Nanobody design against a Flavobacterium DUF1987 protein

The target is a DUF1987 domain-containing protein from Flavobacterium.

Target sequence: MDRIYQIRKQNNQIGNHAGFTLNCSFKKQETSIKTVDFAIDEYEAQWKEATLEGIAIFYAFYKEHFSGELTITIKNIKWFPVDTRDIIVTYVIIRALCEWFQLDFKPILDQYQFESVLFLNDFSFETKDDIHFFIN

Starting nanobody, numbered sequentially along the chain: QVQLQESGGGSVQAGGSLRLSCVASGSVSSIKMMDWYRQAPGKQRELVAGIMSSDDIYYGDFVKGRFTISRDNAKNTVYLQMDSLKPEDTAVYYCAASTRSGSGKKERYWGHGTQVTVSS

A model of the two together, with the target as the first chain:
Amino acid sequence: MDRIYQIRKQNNQIGNHAGFTLNCSFKKQETSIKTVDFAIDEYEAQWKEATLEGIAIFYAFYKEHFSGELTITIKNIKWFPVDTRDIIVTYVIIRALCEWFQLDFKPILDQYQFESVLFLNDFSFETKDDIHFFIN
Amino acid sequence: QVQLQESGGGSVQAGGSLRLSCVASGSVSSIKMMDWYRQAPGKQRELVAGIMSSDDIYYGDFVKGRFTISRDNAKNTVYLQMDSLKPEDTAVYYCAASTRSGSGKKERYWGHGTQVTVSS
């Protein structure tokens, strides 16, 4: 089942917005293998490098605790001009994968390279109902 | 600053195989990832496969294990082994490279493309 993980928050007039529609599977086995599949359009593809960086960071942690074949399929990358930056994309994918596997994201994300976005740790992913707040 | 030359395209029967090559030249040390895209007439260009300088590999969802990307760093070449080819794989296949400067500026370079035709 695909899941949607999205964060949209502002800090000092700087927007921070990124999201993913993704699916994960894990097959336990002795040899650890990571497979990343993309089903995204060419505009979303500008975020491939930042996404892959975050997956690599997550996987370095994940493979120390679980042996097997991990498959991650990215079906959509939600982004907005100005509000989406590489660091936000990398932050959000790490946190999304932790949420998928019910792992604590703080040991991974509390490193200095994410310092400017660590305030996001205090916020949950948006729900689908957040976008239907405004009524006529 | 980076030039890309594809080769290895051609015509095959369904179920056949082809191996595409992409040779990079110029400022190759700045390359962070190389990937393959394809475009069939009337369709959007879509990701096929890629490899990062860290050796992390990724694929388009439609690949489903039929294609394999690899790299020979000594030759600045990436390869796309395409097996179990289907008529819907018919497209022009483009090699692309993404670079990052010391200041973090991103640049993207494309090859001219190589035609792959799969007949039923």

All structures and binding outcomes here are computed, and none has been measured.

The first trial is Asp56→Val + Tyr58→Glu, both in the binder's CDR2. Asp56 forms a salt bridge with target Lys34, while Tyr58 lies against target Val36, Phe38, Lys48 and Leu52. The pair is predicted to leave the binder's hold far looser than in the starting design. No reliable placement emerges. Losing the salt bridge could be responsible, as could putting a charge on a largely hydrophobic patch.

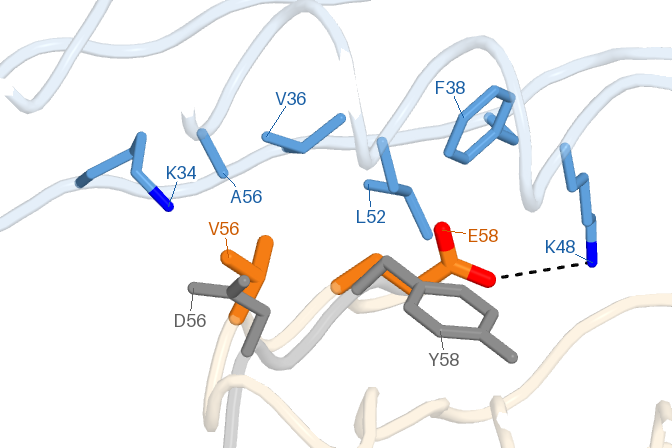
Asp56→Val + Tyr58→Glu near target Lys34, Val36, Phe38 and Leu52, with old side chains gray, new ones orange and target residues blue. The close-ups each come from a single predicted structure, whose polar contacts are dashed; some don't hold up in repeat predictions, and the text doesn't count them.

Next comes Met52→Arg, at a CDR2 position that rests on Leu52 of a target helix. The variant is thought to be much less able to bind. Its position on the target is uncertain. Methionine offers leucine a flexible, nonpolar partner, which a charged side chain probably cannot replace.

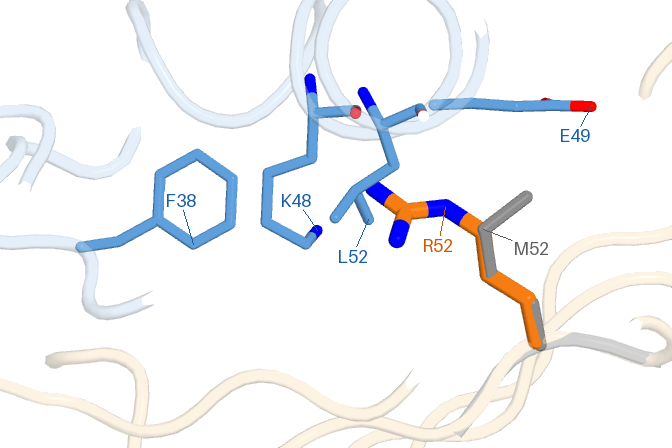
Met52→Arg, overlaid on the earlier pose, near target Lys48, Glu49 and Leu52.

Arg100→Leu + Arg108→Lys alters CDR3. Arg100 makes salt bridges with target Glu49 and Asp86, and Arg108 sits near the similarly charged target Lys48. Predicted affinity falls sharply relative to the starting design. The new contacts cannot be established. Since lysine keeps the charge at 108, the loss of Arg100's salt bridges is the likelier cause, though the pair does not isolate it.

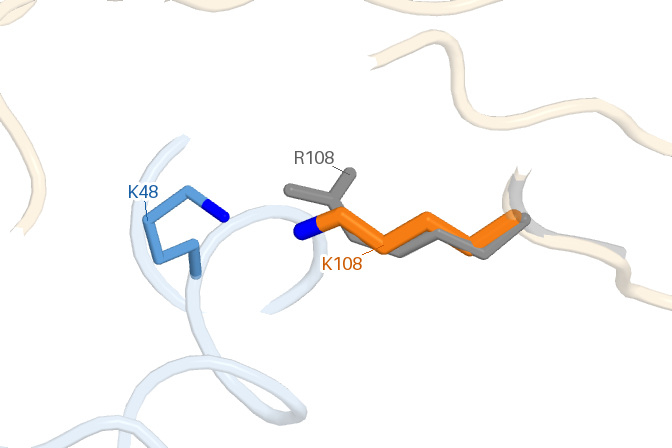
Arg108→Lys, overlaid on the earlier pose, beside target Lys48.

Met33→Asn changes a CDR1 residue that leans on target Lys48 and Glu49. In the model, it renders the binder far less sticky toward the target. The complex has no well-defined arrangement. Charged residues have nonpolar stems too, and the shorter, polar asparagine may cover them poorly.

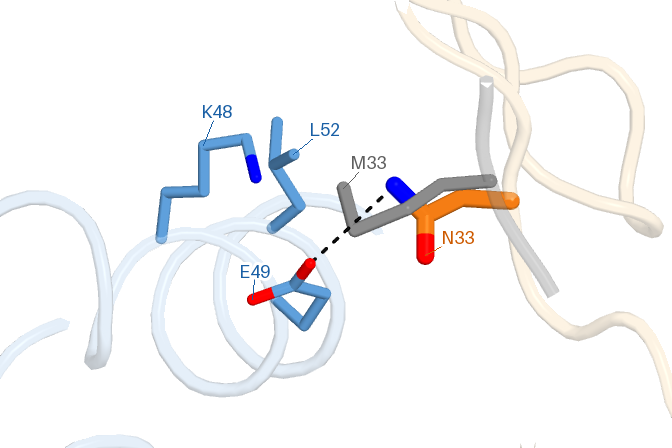
Met33→Asn near target Lys48, Glu49 and Leu52.

In Lys32→Gln + Tyr59→Glu, the CDR1 lysine only grazes target Glu49, while the CDR2 tyrosine makes backbone hydrogen bonds with Val36 and Phe38 of a target strand. On predicted binding, the starting design has a large advantage. The variant cannot be placed dependably. Both changes make the binder more negative near acidic target residues, Glu49 and Asp37, so either could contribute.

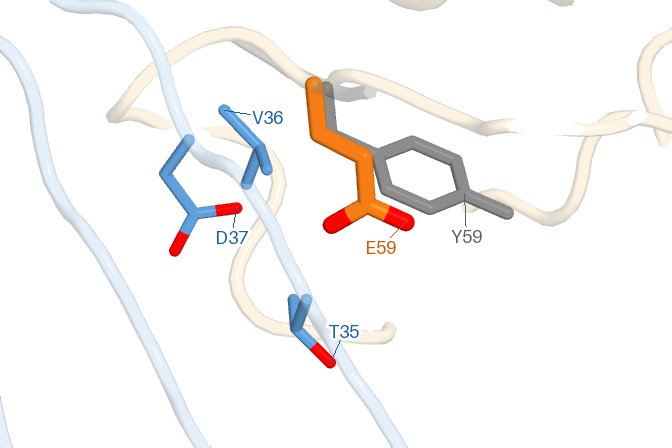
Tyr59→Glu, overlaid on the earlier pose, beside target Thr35, Val36 and Asp37.

Tyr58→Arg replaces, by itself, the binder's ring against target Val36, Phe38, Lys48 and Leu52. The model suggests that this leaves affinity much lower than before. No clear binding arrangement is found. The patch probably needs a broad, uncharged partner, and arginine also brings a positive charge toward target Lys48.

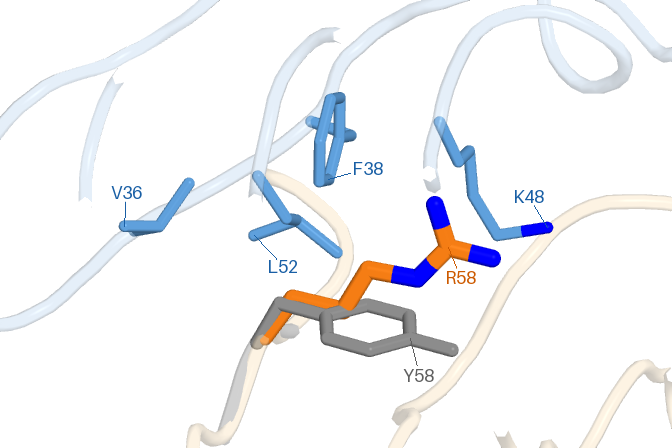
Tyr58→Arg, overlaid on the earlier pose, among target Val36, Phe38, Lys48 and Leu52.

Ser30→Asn + Lys32→Arg falls within CDR1, where Ser30 has no lasting contact with the target and Lys32 just brushes target Glu49. The binder's hold is predicted to be tighter, and this becomes the best design so far. Arg32 forms salt bridges with Glu49 and Glu53 on the target helix, while Asn30 stays out of contact. Arginine's long reach and broad charged tip plausibly explain the gain, although a contribution from Asn30 cannot be excluded.

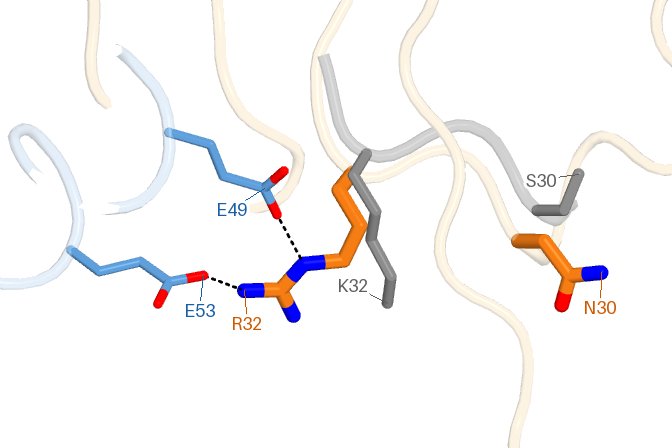
Ser30→Asn + Lys32→Arg with target Glu49 and Glu53.

With those changes carried forward, Met52→His again alters the binder's contact with target Leu52. This variant is expected to be far less able to bind than the best design so far. Its placement is unreliable. Histidine is stiffer and more polar than methionine, and probably fits the leucine surface poorly.

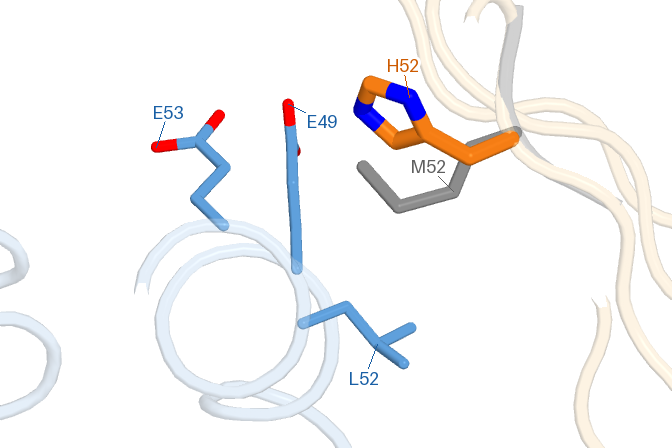
Met52→His, overlaid on the earlier pose, near target Glu49, Leu52 and Glu53.

Tyr58→Leu + Arg108→Gln replaces the binder's ring on the Val36 and Phe38 patch and removes its positive charge near target Lys48. Computed affinity drops steeply against the best design so far. The model does not settle on an interface. Removing a like charge should do little harm, so suspicion falls on leucine, which is hydrophobic but lacks tyrosine's flat face.

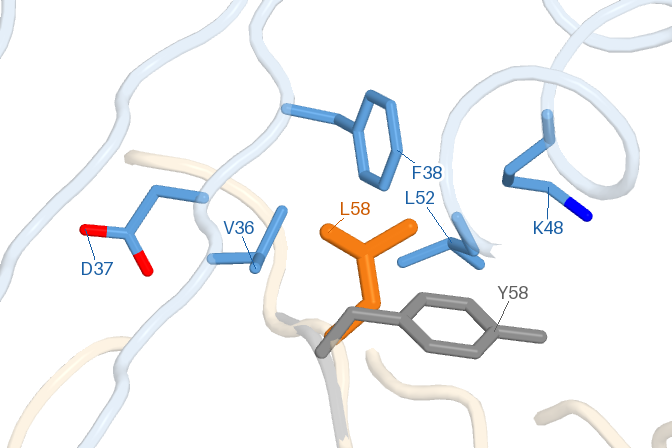
Tyr58→Leu, overlaid on the earlier pose, near target Val36, Phe38, Lys48 and Leu52.

Arg32→Ile + Tyr59→Leu affects the binder's salt bridges to target Glu49 and Glu53 and the residue whose backbone pairs with the target strand. Together they are predicted to make the binder much less sticky. No trustworthy contacts can be read. Isoleucine cannot form salt bridges, and leucine may support the strand pairing less well than a ring does, but their effects cannot be separated.

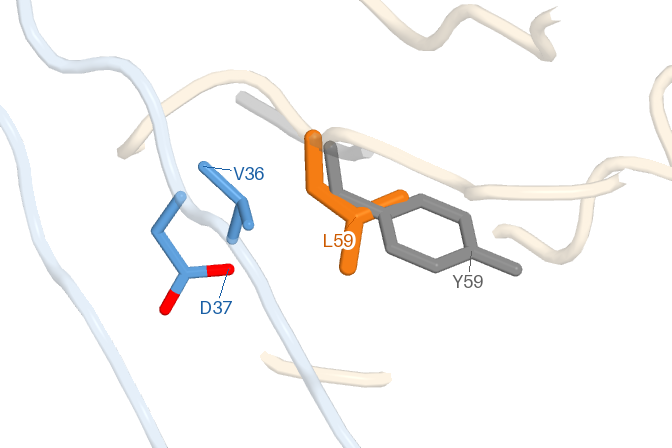
Tyr59→Leu beside target Val36 and Asp37.

Asp56→Glu + Tyr58→Gly changes the binder's partner for target Lys34 and its cover over target Val36, Phe38, Lys48 and Leu52. The predicted comparison heavily favors the best design so far. The variant has no dependable position on the target. Glutamate keeps the negative charge, whereas glycine removes the whole side chain and adds flexibility, making position 58 the more likely source of the loss.

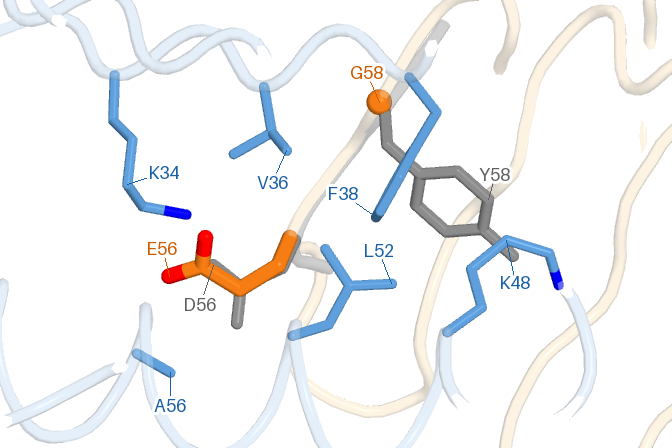
Asp56→Glu + Tyr58→Gly, overlaid on the earlier pose, near target Lys34, Val36, Phe38 and Leu52.

Met34→Thr + Met52→Ser replaces a CDR1 methionine with no persistent target contact and the CDR2 methionine on target Leu52. Modelled affinity ends up far lower than before. How the variant would sit is unclear. A small, polar serine fits the pattern of losses at 52, though Thr34 might also disturb the nanobody's own packing.

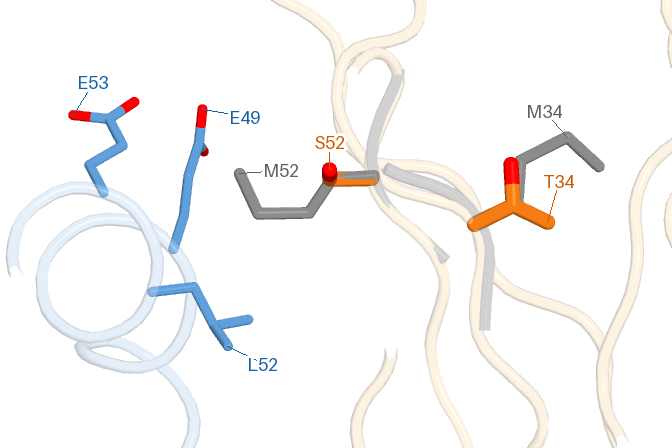
Met34→Thr + Met52→Ser, overlaid on the earlier pose, with target Glu49, Leu52 and Glu53.

Tyr59→Asp is a single change at the binder residue that hydrogen bonds through its backbone to target Val36 and Phe38. It is predicted to loosen the hold greatly compared with the best design so far. No convincing complex results. The side chain evidently matters even where the bonds come from the backbone: aspartate tends to be unfavorable in strands and may be repelled by target Asp37.

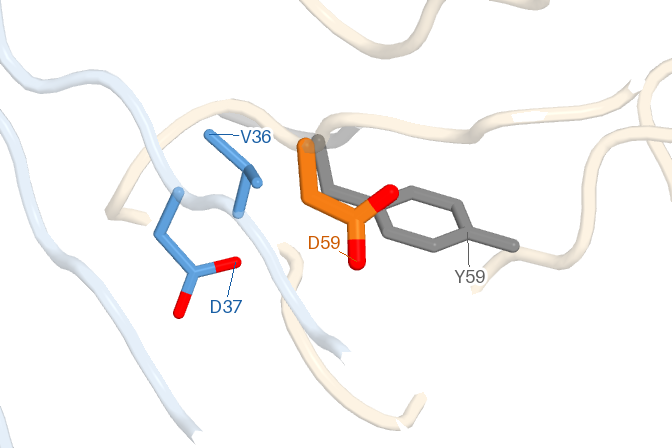
Tyr59→Asp, overlaid on the earlier pose, beside target Val36 and Asp37.

Asp55→Gly changes a CDR2 residue that makes no consistent contact with the target. The variant is thought to be better able to bind, and it becomes the best design so far. Gly55 makes no consistent contact either, so the interface contacts do not explain the gain. Glycine may ease the loop's turn, or shedding a negative charge may suit this rather acidic site.

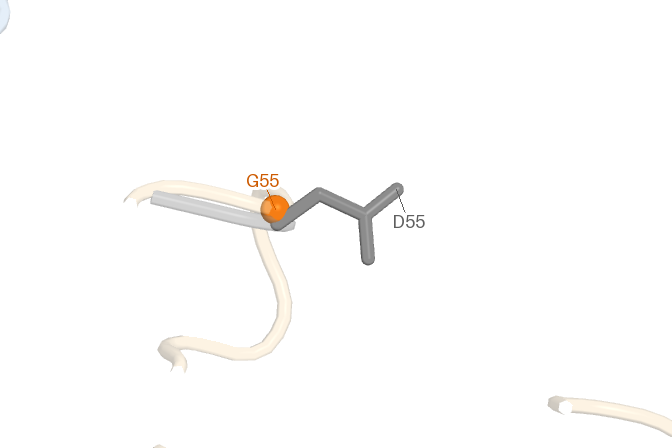
Asp55→Gly, with no target residue close enough to be drawn.

Val28→Ile + Tyr59→Phe follows. Val28 in CDR1 has no regular target contact, and Tyr59 supplies the backbone pairing with target Val36 and Phe38. Predicted affinity rises relative to the best design so far, and both changes are kept. Phe59 preserves the backbone hydrogen bonds, while Ile28 remains out of contact. The hydroxyl at 59 appears dispensable when the ring stays, but no new contact accounts for the gain or assigns it to either change.

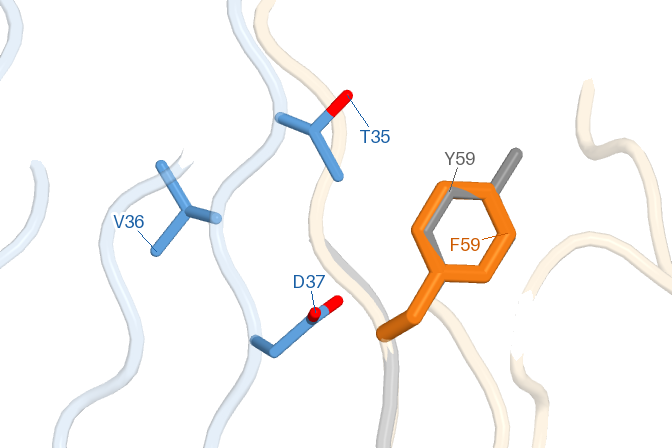
Tyr59→Phe beside target Thr35, Val36 and Asp37.

Asp56→Trp + Arg100→Gly replaces the binder's salt-bridge partners for target Lys34 and for target Glu49 and Asp86. The prediction is a binder far less sticky than the best design so far. Its orientation on the target is unresolved. Charge pairs disappear from both CDR2 and CDR3, and tryptophan's bulk may add crowding, so neither change can be singled out.

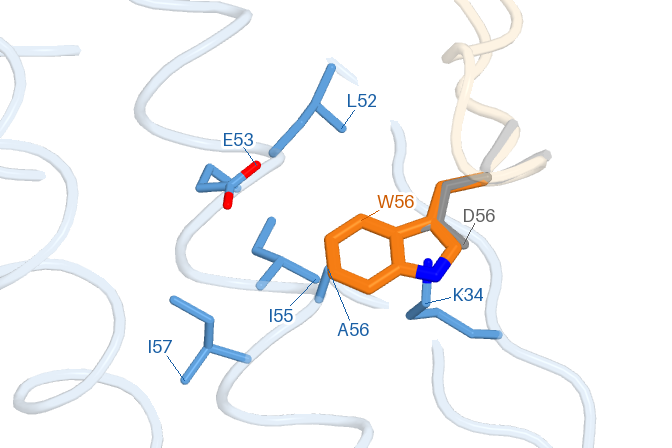
Asp56→Trp, overlaid on the earlier pose, near target Lys34, Leu52, Glu53 and Ala56.

In Met33→Gly + Tyr58→Leu, the binder's methionine now rests on target Glu49, and its tyrosine still spans target Val36, Phe38, Lys48 and Leu52. The best design so far has a wide advantage in computed binding. The variant yields no credible interface. Both changes shrink side chains that lie against the target helix, probably leaving gaps, in line with the earlier losses at each position.

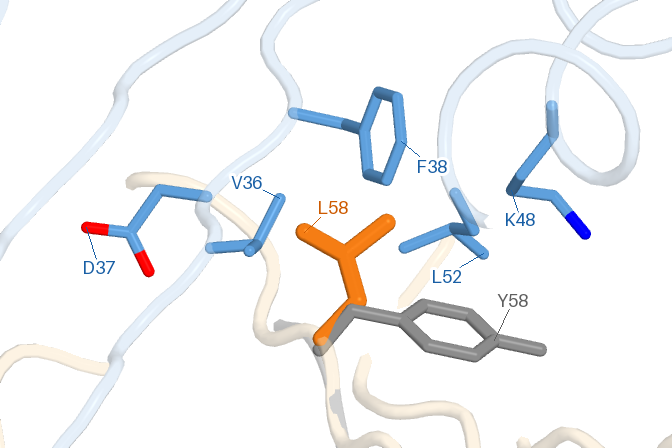
Tyr58→Leu, overlaid on the earlier pose, among target Val36, Phe38, Lys48 and Leu52.

Arg108→Tyr replaces the CDR3 residue whose positive charge lies near target Lys48. The model suggests that affinity stays about where it was, and the change is not kept. Tyr108 makes no stable contact with the target, so any repulsion from Arg108 seems to cost little. This tolerance also points toward positions 100 and 58 as the causes of the earlier losses in pairs that included 108.

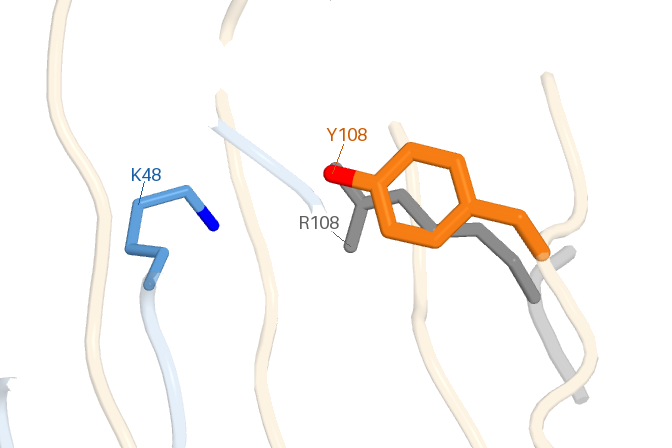
Arg108→Tyr near target Lys48.

The best design overall carries Val28→Ile + Ser30→Asn + Lys32→Arg + Asp55→Gly + Tyr59→Phe. It is predicted to bind far better than the starting nanobody, and its interface is modelled with confidence.

Final sequence: QVQLQESGGGSVQAGGSLRLSCVASGSISNIRMMDWYRQAPGKQRELVAGIMSSGDIYFGDFVKGRFTISRDNAKNTVYLQMDSLKPEDTAVYYCAASTRSGSGKKERYWGHGTQVTVSS

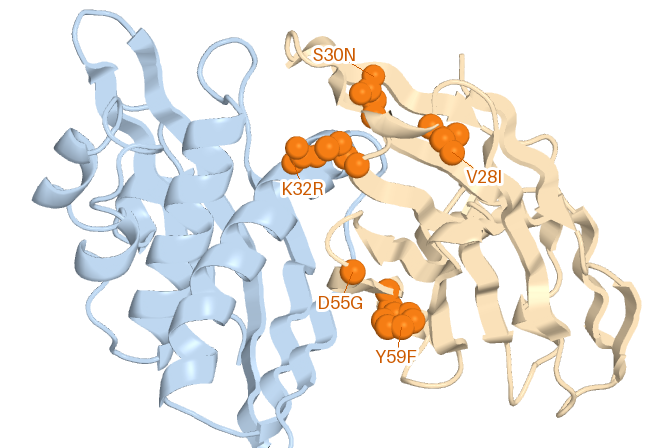
The whole final complex, with the target pale blue, the binder pale orange and side chains that differ from the start as orange spheres.

The predictions favor a binder that covers the nonpolar patch between the target's strand and helix. Binder Tyr58 spans target Val36, Phe38, Lys48 and Leu52, and every variant replacing it fares much worse. Flexible, nonpolar methionines are favored at binder positions 52 and 33, against target Leu52 and Glu49 respectively. Binder residues 59 and 61 pair with the target's backbone, and an aromatic side chain is preferred at 59. Framework Leu47 also lies against target Phe38, though no trial changes it.

Around that patch, the predictions favor complementary charges. Binder Arg32 meets target Glu49 and Glu53, Arg100 meets Glu49 and Asp86, and Lys106 meets Asp86. Binder Asp35 and Asp56 pair with target Lys48 and Lys34. The evidence for positions 32, 56 and 100 comes only from combined changes, and 35 and 106 are untested.

Away from the main contacts, the predictions favor glycine at binder position 55 and accept either arginine or tyrosine at 108. They argue against charged or smaller side chains at 58, polar replacements for Met33 or Met52, an acidic residue at 59, and combinations that strip away the surrounding salt bridges.